Side-chain replacements in a nanobody against a cold-shock domain protein

The target was an alphaproteobacterial protein containing a cold-shock domain, and the sequence used may be only part of it. The site was a β-sheet face rich in phenylalanine, bordered by loops bearing glycines and charged residues. All structures and outcomes here came from computational prediction, and none was measured in a laboratory.

Target sequence: MENHEGTVKFFNAERGFGFITPDGGGADVFVHISAVQRSGFEVLEPDQRLAFQTLPDRFGKGPKAINLSLLDGSASAGAPARDSAPSGDDDQPDLGDYNPE

Starting nanobody: QVQLVESGGGLVQAGGSLRLSCAASGFTGPILAAYWYRQAPGKEREWVAAIIYVDGSTRYADSVKGRFTISRDNAKNTVYLQMNSLKPEDTAVYYCNVYSEVGDADYDSYWGQGTQVTVSA

Co-folded model of the target and the binder:
């Protein structure tokens, strides 16, 4: 699992996906709405700054973003979701977040 | 069912050009993004170029900026990589990778089998 910082390029809540542009010039990374919601966001907004992880391509699937969090000082430094998770930044990164079904 | 077939690889002298194609067939939903990756013998796969279908934006790895161009032809359901000013360091198997919708709010990605590019000094 690789750690990244990046900027939301767009997010389409009706279709349930978006792309994040990683810092440092890597490929735009696909993110599914289920990973967004498991990370404590309802939706993502364009230009939102995030830390995130990618699942490595182990089984012929391309990389996708999981375990999203706000970068300090990039968006609202306060609570980005009004329905805060009980433990804030303790979303445990793992493989289980890439399968919405 | 779903297939991605790369073509256009081959042997070329340094300074030459090649155009790779990635023909997509059997998709049940729209393609969202396409990527080219490459892998040289004994090295990790590395990203080369991306095109996002929603806005048409393109991005490139620093090692290929100004030399490579990713594009698409929606009528042919095909993604291209134009490679100019090729260097021996560009020698690799090139793979296309495509994300597409496969159901209601359901997405998957697919890989082609690769096409070899060899650039001789």

Numbering runs sequentially along each chain, without an antibody scheme. All replacements were in the binder, and each mutant was built from, and compared with, the best design so far.

(1) The mutant with p.Tyr35Leu, p.Ser57Arg, p.Tyr99Ser and p.Asp108Glu was expected to be a much weaker binder. It could not be placed reliably on the target. Binder Tyr35 had hydrogen-bonded to the backbone of target Asp28, and binder Tyr99 had rested against target Phe30, so losing both rings may have been costly.

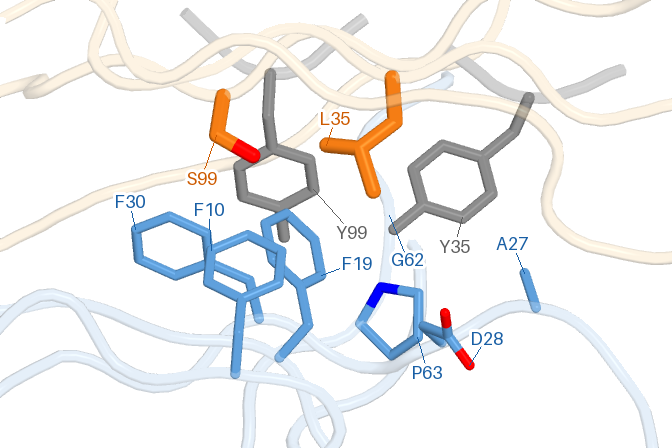
Binder p.Tyr99Ser and p.Tyr35Leu near target Phe30 and Asp28, with old side chains gray, new ones orange and target residues blue. Dashes in these pictures mark polar contacts in a single prediction; the description keeps to bonds found in a majority of the models.

(2) Together, p.Ser57Tyr, p.Tyr107Leu and p.Asp108Tyr were predicted to diminish binding sharply, leaving no dependable model of the complex. Binder Tyr107 in CDR3 had lain against target Arg15, Phe17, Phe30 and His32, a surface leucine might cover poorly. The binder also gave up the acid paired with target Lys61.

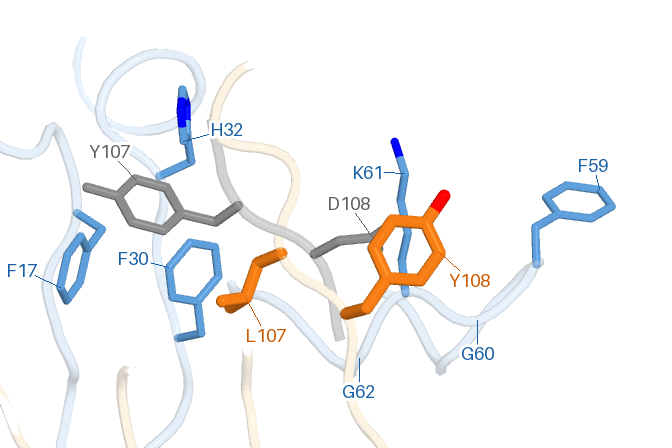
Binder p.Tyr107Leu and p.Asp108Tyr with target Phe17, Phe30, His32 and Lys61.

(3) Combining p.Pro30Ser, p.Ala105Phe, p.Asp106Tyr and p.Ser109Glu was predicted to diminish binding greatly, and the binder's placement became uncertain. Binder Ser109 had hydrogen-bonded to the backbone of target Gly62, where a longer, charged side chain may have fitted badly.

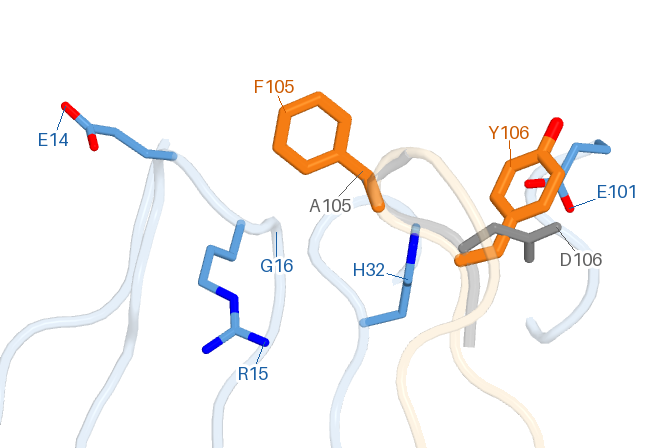
Binder p.Ala105Phe and p.Asp106Tyr, overlaid on the earlier pose, near target Arg15, Gly16 and His32.

(4) With p.Tyr99Trp, p.Asp104Pro and p.Asp106Tyr, the nanobody was expected to be a stronger binder, and it became the best design so far. Binder Trp99 kept contact with target Phe30 and reached Lys64, although the tyrosine's hydrogen bonds to the target backbone at Gly62 and Pro63 disappeared. The broader ring may have helped, but so might the other replacements, which made no lasting contact.

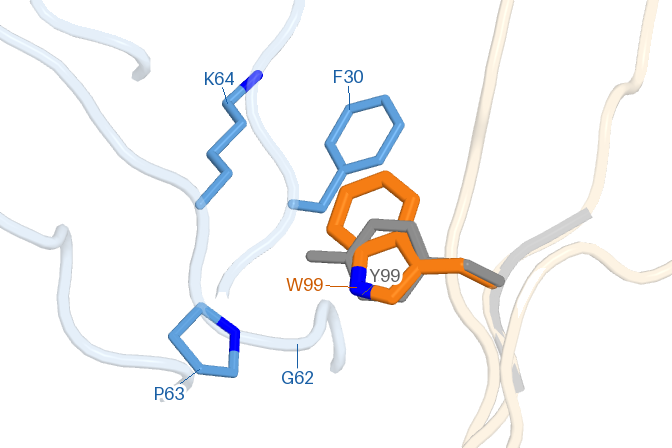
Binder p.Tyr99Trp with target Phe30, Gly62, Pro63 and Lys64.

(5) The replacements p.Pro30Ser, p.Ala105Phe and p.Tyr107Phe were predicted to boost binding and were carried forward. Binder Phe105 retained its backbone hydrogen bond to target His32 and added packing against Glu14, Arg15, Gly16 and Ile33. Binder Phe107 lost the hydrogen bond to the backbone of target Arg15, but stayed on the aromatic cluster and touched Gly16. Three of the third mutant's replacements had now been accepted, casting suspicion on the remaining one, p.Ser109Glu.

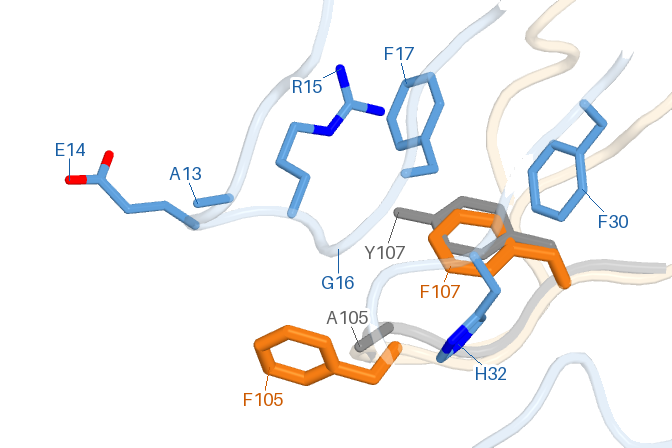
Binder p.Tyr107Phe and p.Ala105Phe with target Arg15, Gly16, Phe17, Phe30 and His32.

(6) A much weaker binder was expected from p.Tyr35Phe, p.Val54Tyr, p.Asp55Gln and p.Phe107Leu. No trustworthy pose emerged. Besides losing its ring at 107, the binder lacked the hydroxyl at 35 and carried extra bulk where its Val54 had met target Phe10 and Phe17; any of these could have contributed.

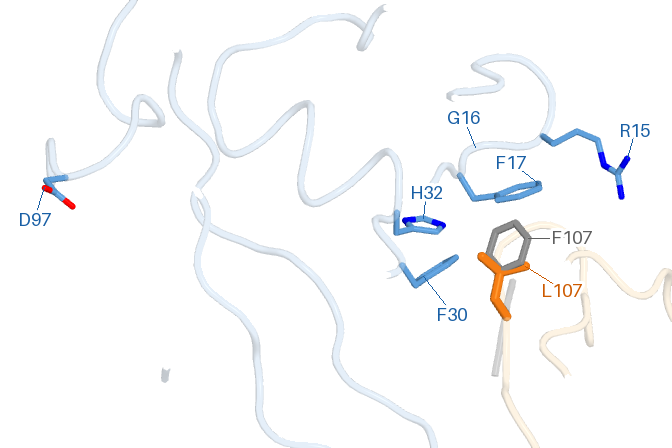
Binder p.Phe107Leu with target Phe17, Phe30 and His32.

(7) The mutant carrying p.Glu101His, p.Tyr106Phe and p.Phe107Tyr was expected to be a far weaker binder. Binder Tyr107 regained its hydrogen bond, and binder Phe106 lay against Asp97 and Tyr98 in the target's tail. However, binder His101 only grazed target Arg15, with which glutamate had formed a salt bridge. That lost charge pair was a plausible cause.

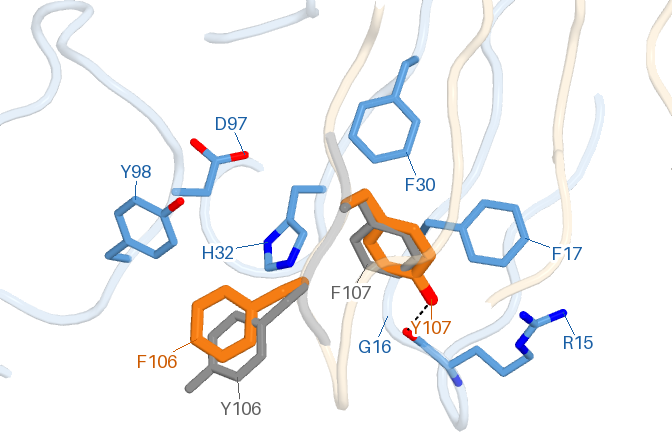
Binder p.Phe107Tyr and p.Tyr106Phe with target Arg15, Phe17, Asp97 and Tyr98.

(8) Introducing p.Tyr35Val, p.Trp99Phe, p.Phe105Glu and p.Phe107Trp was predicted to diminish binding severely. The complex could not be modelled with confidence. Both binder rings touching target Phe30 had changed size, and the hydrogen-bonding tyrosine at 35 was gone, so no single cause could be assigned.

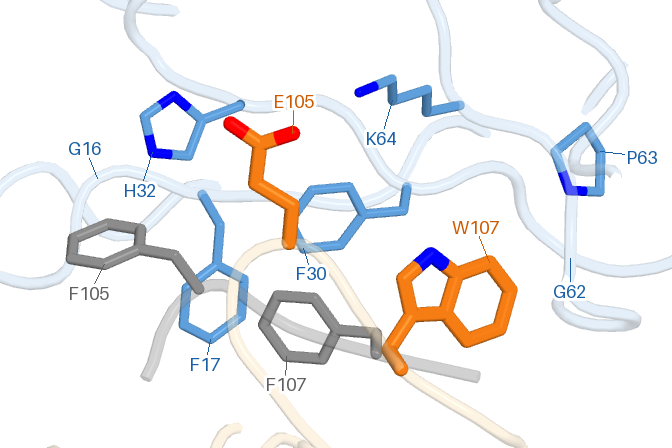
Binder p.Phe107Trp and p.Phe105Glu with target Phe17, Phe30 and His32.

(9) For p.Ser57Gly, p.Asp108Asn and p.Ser109Ile, the prediction was a much weaker binder. Three polar interactions vanished: binder 57 with target Lys9, binder 108 with target Lys61, and binder 109 with the backbone of target Gly62. A new salt bridge from binder Asp55 to target Lys9, and contact between binder Asn108 and target Leu95, apparently could not compensate.

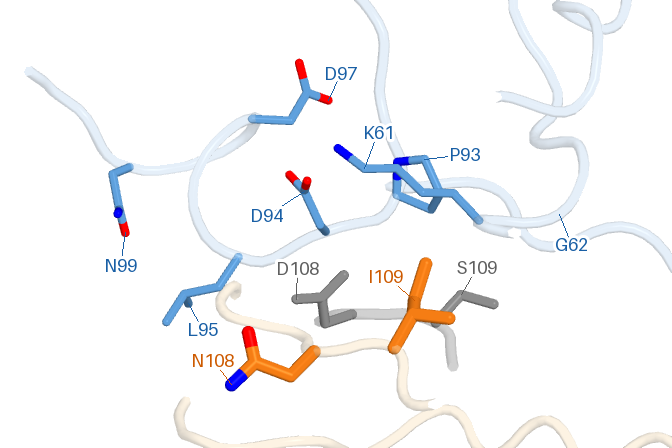
Binder p.Ser109Ile and p.Asp108Asn with target Lys61, Gly62 and Leu95.

(10) The set p.Tyr35Leu, p.Arg59Leu and p.Phe105Asp was predicted to diminish binding greatly. The nanobody shifted, and its framework Trp47 left target Gly26 and Ala27. Binder Leu59 settled against target Lys9 and Phe10 but could not reproduce arginine's salt bridge to Asp28, while binder Leu35 and Asp105 scarcely reached the target. Losing the polar anchors at target Asp28 may have allowed the movement.

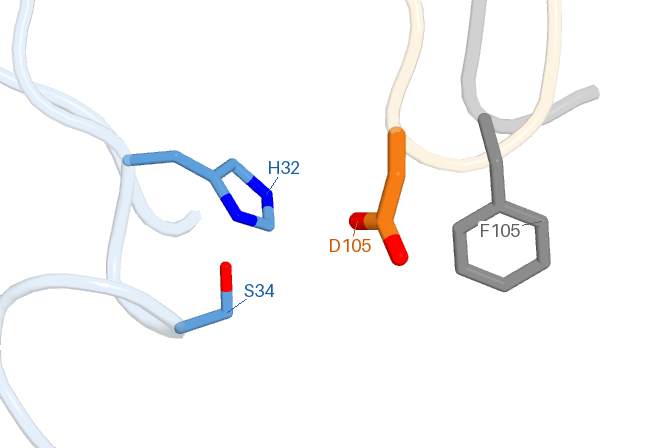
Binder p.Phe105Asp near target His32 and Ser34, with the earlier binder overlaid on the new pose.

(11) With p.Ser100Leu, p.Phe105Tyr, p.Tyr106Ile and p.Phe107Tyr, the mutant was expected to be a weaker binder. Binder Tyr105 and Tyr107 gained hydrogen bonds to the target backbone at Glu14 and Arg15, respectively. Meanwhile, packing was lost on target Ile33, Tyr98 and Lys61. Polar groups must shed water to pair, so the new bonds may have yielded too little to offset this.

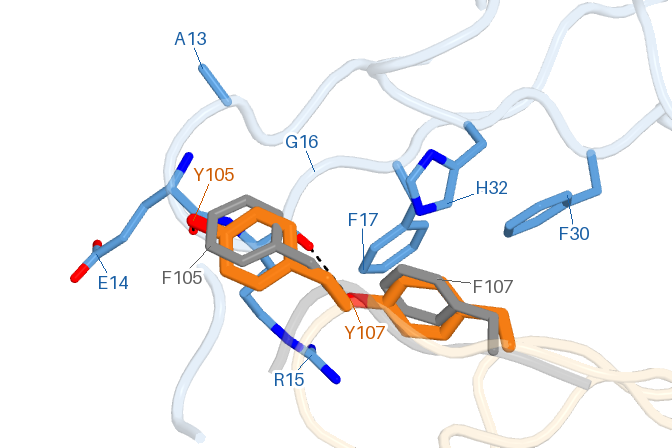
Binder p.Phe105Tyr and p.Phe107Tyr with target Glu14, Arg15, Phe17 and His32.

(12) A far weaker binder was expected after p.Asp55Gly, p.Phe107Leu and p.Asp108Asn, with no credible bound arrangement. Binder Asp55 had only brushed target Lys9, so the likelier causes were the missing ring at 107 and the missing charge opposite target Lys61.

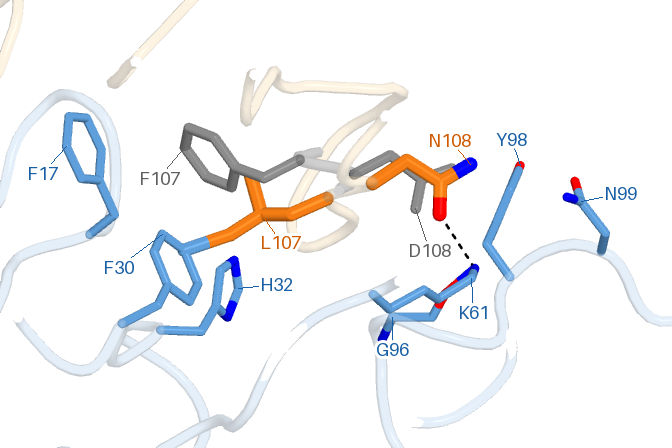
Binder p.Phe107Leu and p.Asp108Asn with target Phe17, Phe30, His32 and Lys61.

(13) Jointly, p.Ser30Arg, p.Glu101Leu and p.Ser109Asp were predicted to diminish binding sharply. The pose was unresolved. The binder had lost its acidic partner for target Arg15 and gained a potentially repulsive arginine nearby, while its Asp109 may have suited the target's Gly62 backbone poorly.

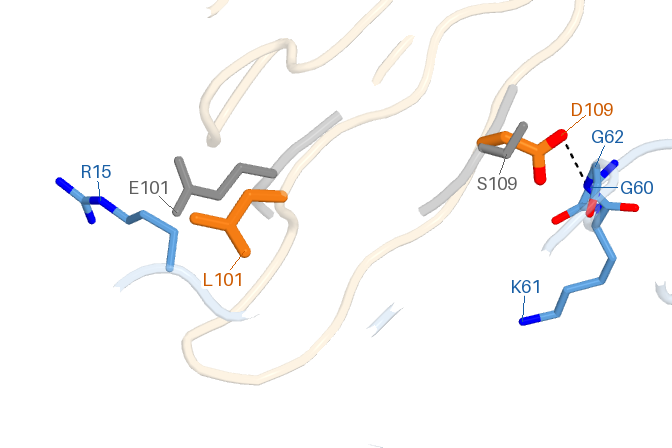
Binder p.Ser109Asp and p.Glu101Leu with target Arg15, Lys61 and Gly62.

(14) The mutant bearing p.Ile52Tyr, p.Trp99Ala and p.Phe107Lys was expected to be a much weaker binder. No reliable complex was obtained. Both binder rings on target Phe30 were removed, one for a charge that would be costly to bury. Tyrosine may also have crowded the space that binder Ile52 had filled against target Phe10 and Phe19.

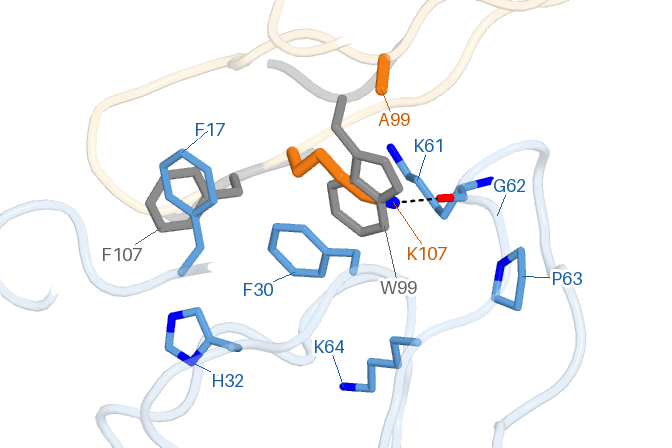
Binder p.Phe107Lys and p.Trp99Ala with target Phe17, Phe30, His32 and Lys64.

(15) The combination of p.Ala34Met, p.Ser100Leu, p.Val102Leu and p.Phe105Leu was predicted to boost binding, making this the best design so far. Binder Leu105 kept only the backbone hydrogen bond to target His32, and the other three residues made no persistent contact. Binder Leu32 newly touched target Phe30, while binder Arg59 left target Thr21. These contacts did not readily explain the gain.

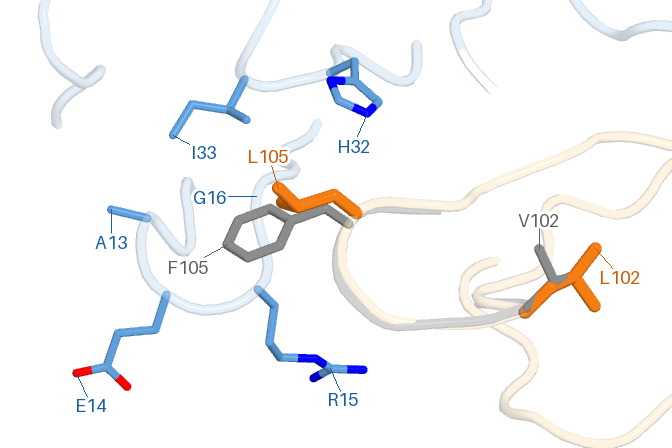
Binder p.Phe105Leu and p.Val102Leu with target Arg15, Gly16, His32 and Ile33.

(16) Making p.Ser57Met, p.Tyr106Pro and p.Ser109Asp was predicted to diminish binding heavily, and left the pose undetermined. The binder lost both the serine bonded to target Lys9 and the serine bonded to target Gly62. Proline also removed a ring that had touched target Pro100, and may have distorted CDR3.

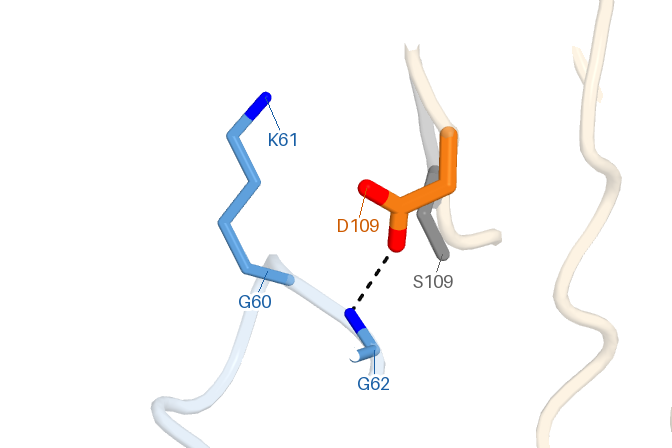
Binder p.Ser109Asp with target Gly60, Lys61 and Gly62.

(17) A weaker binder was expected from p.Ile52Val, p.Asn97Ala and p.Tyr106Phe. The shorter binder Val52 still met target Phe10 and Phe19 and touched Asp28, but no longer reached Lys9. Binder Phe106 left target Pro100, and binder Ala97 and Trp111 lacked the earlier contacts with target Gly62. These small losses may have added up.

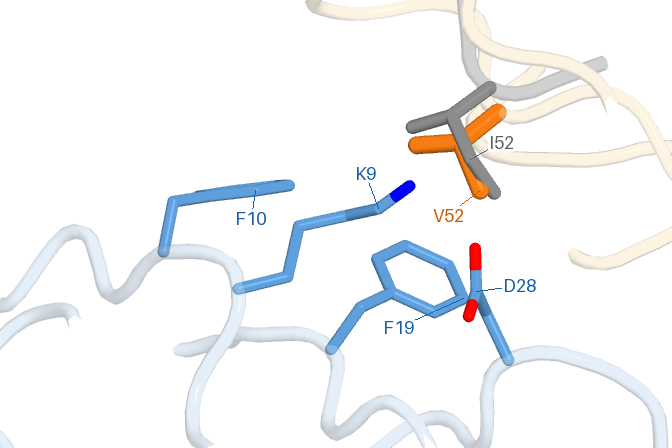
Binder p.Ile52Val with target Lys9, Phe10, Phe19 and Asp28.

The best design overall was the fifteenth mutant, which incorporated the fourth and fifth. Its interface was modelled with confidence, and it was expected to be a much stronger binder than the starting nanobody.

Final nanobody: QVQLVESGGGLVQAGGSLRLSCAASGFTGSILAMYWYRQAPGKEREWVAAIIYVDGSTRYADSVKGRFTISRDNAKNTVYLQMNSLKPEDTAVYYCNVWLELGPLYFDSYWGQGTQVTVSA

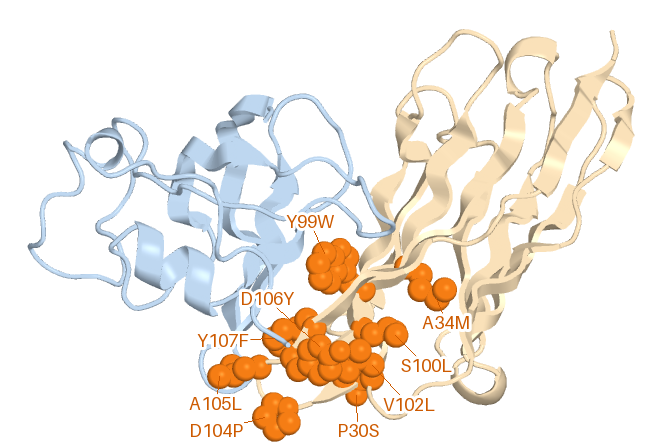
The final complex, with the target pale blue, the binder pale orange and side chains differing from the start as orange spheres.

Because replacements always came in groups, preferences at single positions remained inferences. The predictions favored hydrophobic cover for target Phe10, Phe17, Phe19 and Phe30, supplied by binder Leu32, Ala33, Ile52 and Val54 and by aromatic rings at 99 and 107, preferably tryptophan and phenylalanine, respectively. Binder position 105 bonded to target His32 through its backbone and accepted alanine, phenylalanine or leucine.

Around this core, the predictions favored complementary charges: binder Glu101 with target Arg15, binder Asp108 with target Lys61, and binder Arg59 with target Asp28. They also favored keeping the binder's hydrogen-bonding Tyr35, Ser57 and Ser109, while its framework Trp47 and Trp111, never varied, rested on the target's glycine-containing loops. The changes to avoid, judged by predicted binding, were removing those charges or hydroxyls, losing the ring at binder 99 or 107, and placing an acid at binder 105 or 109.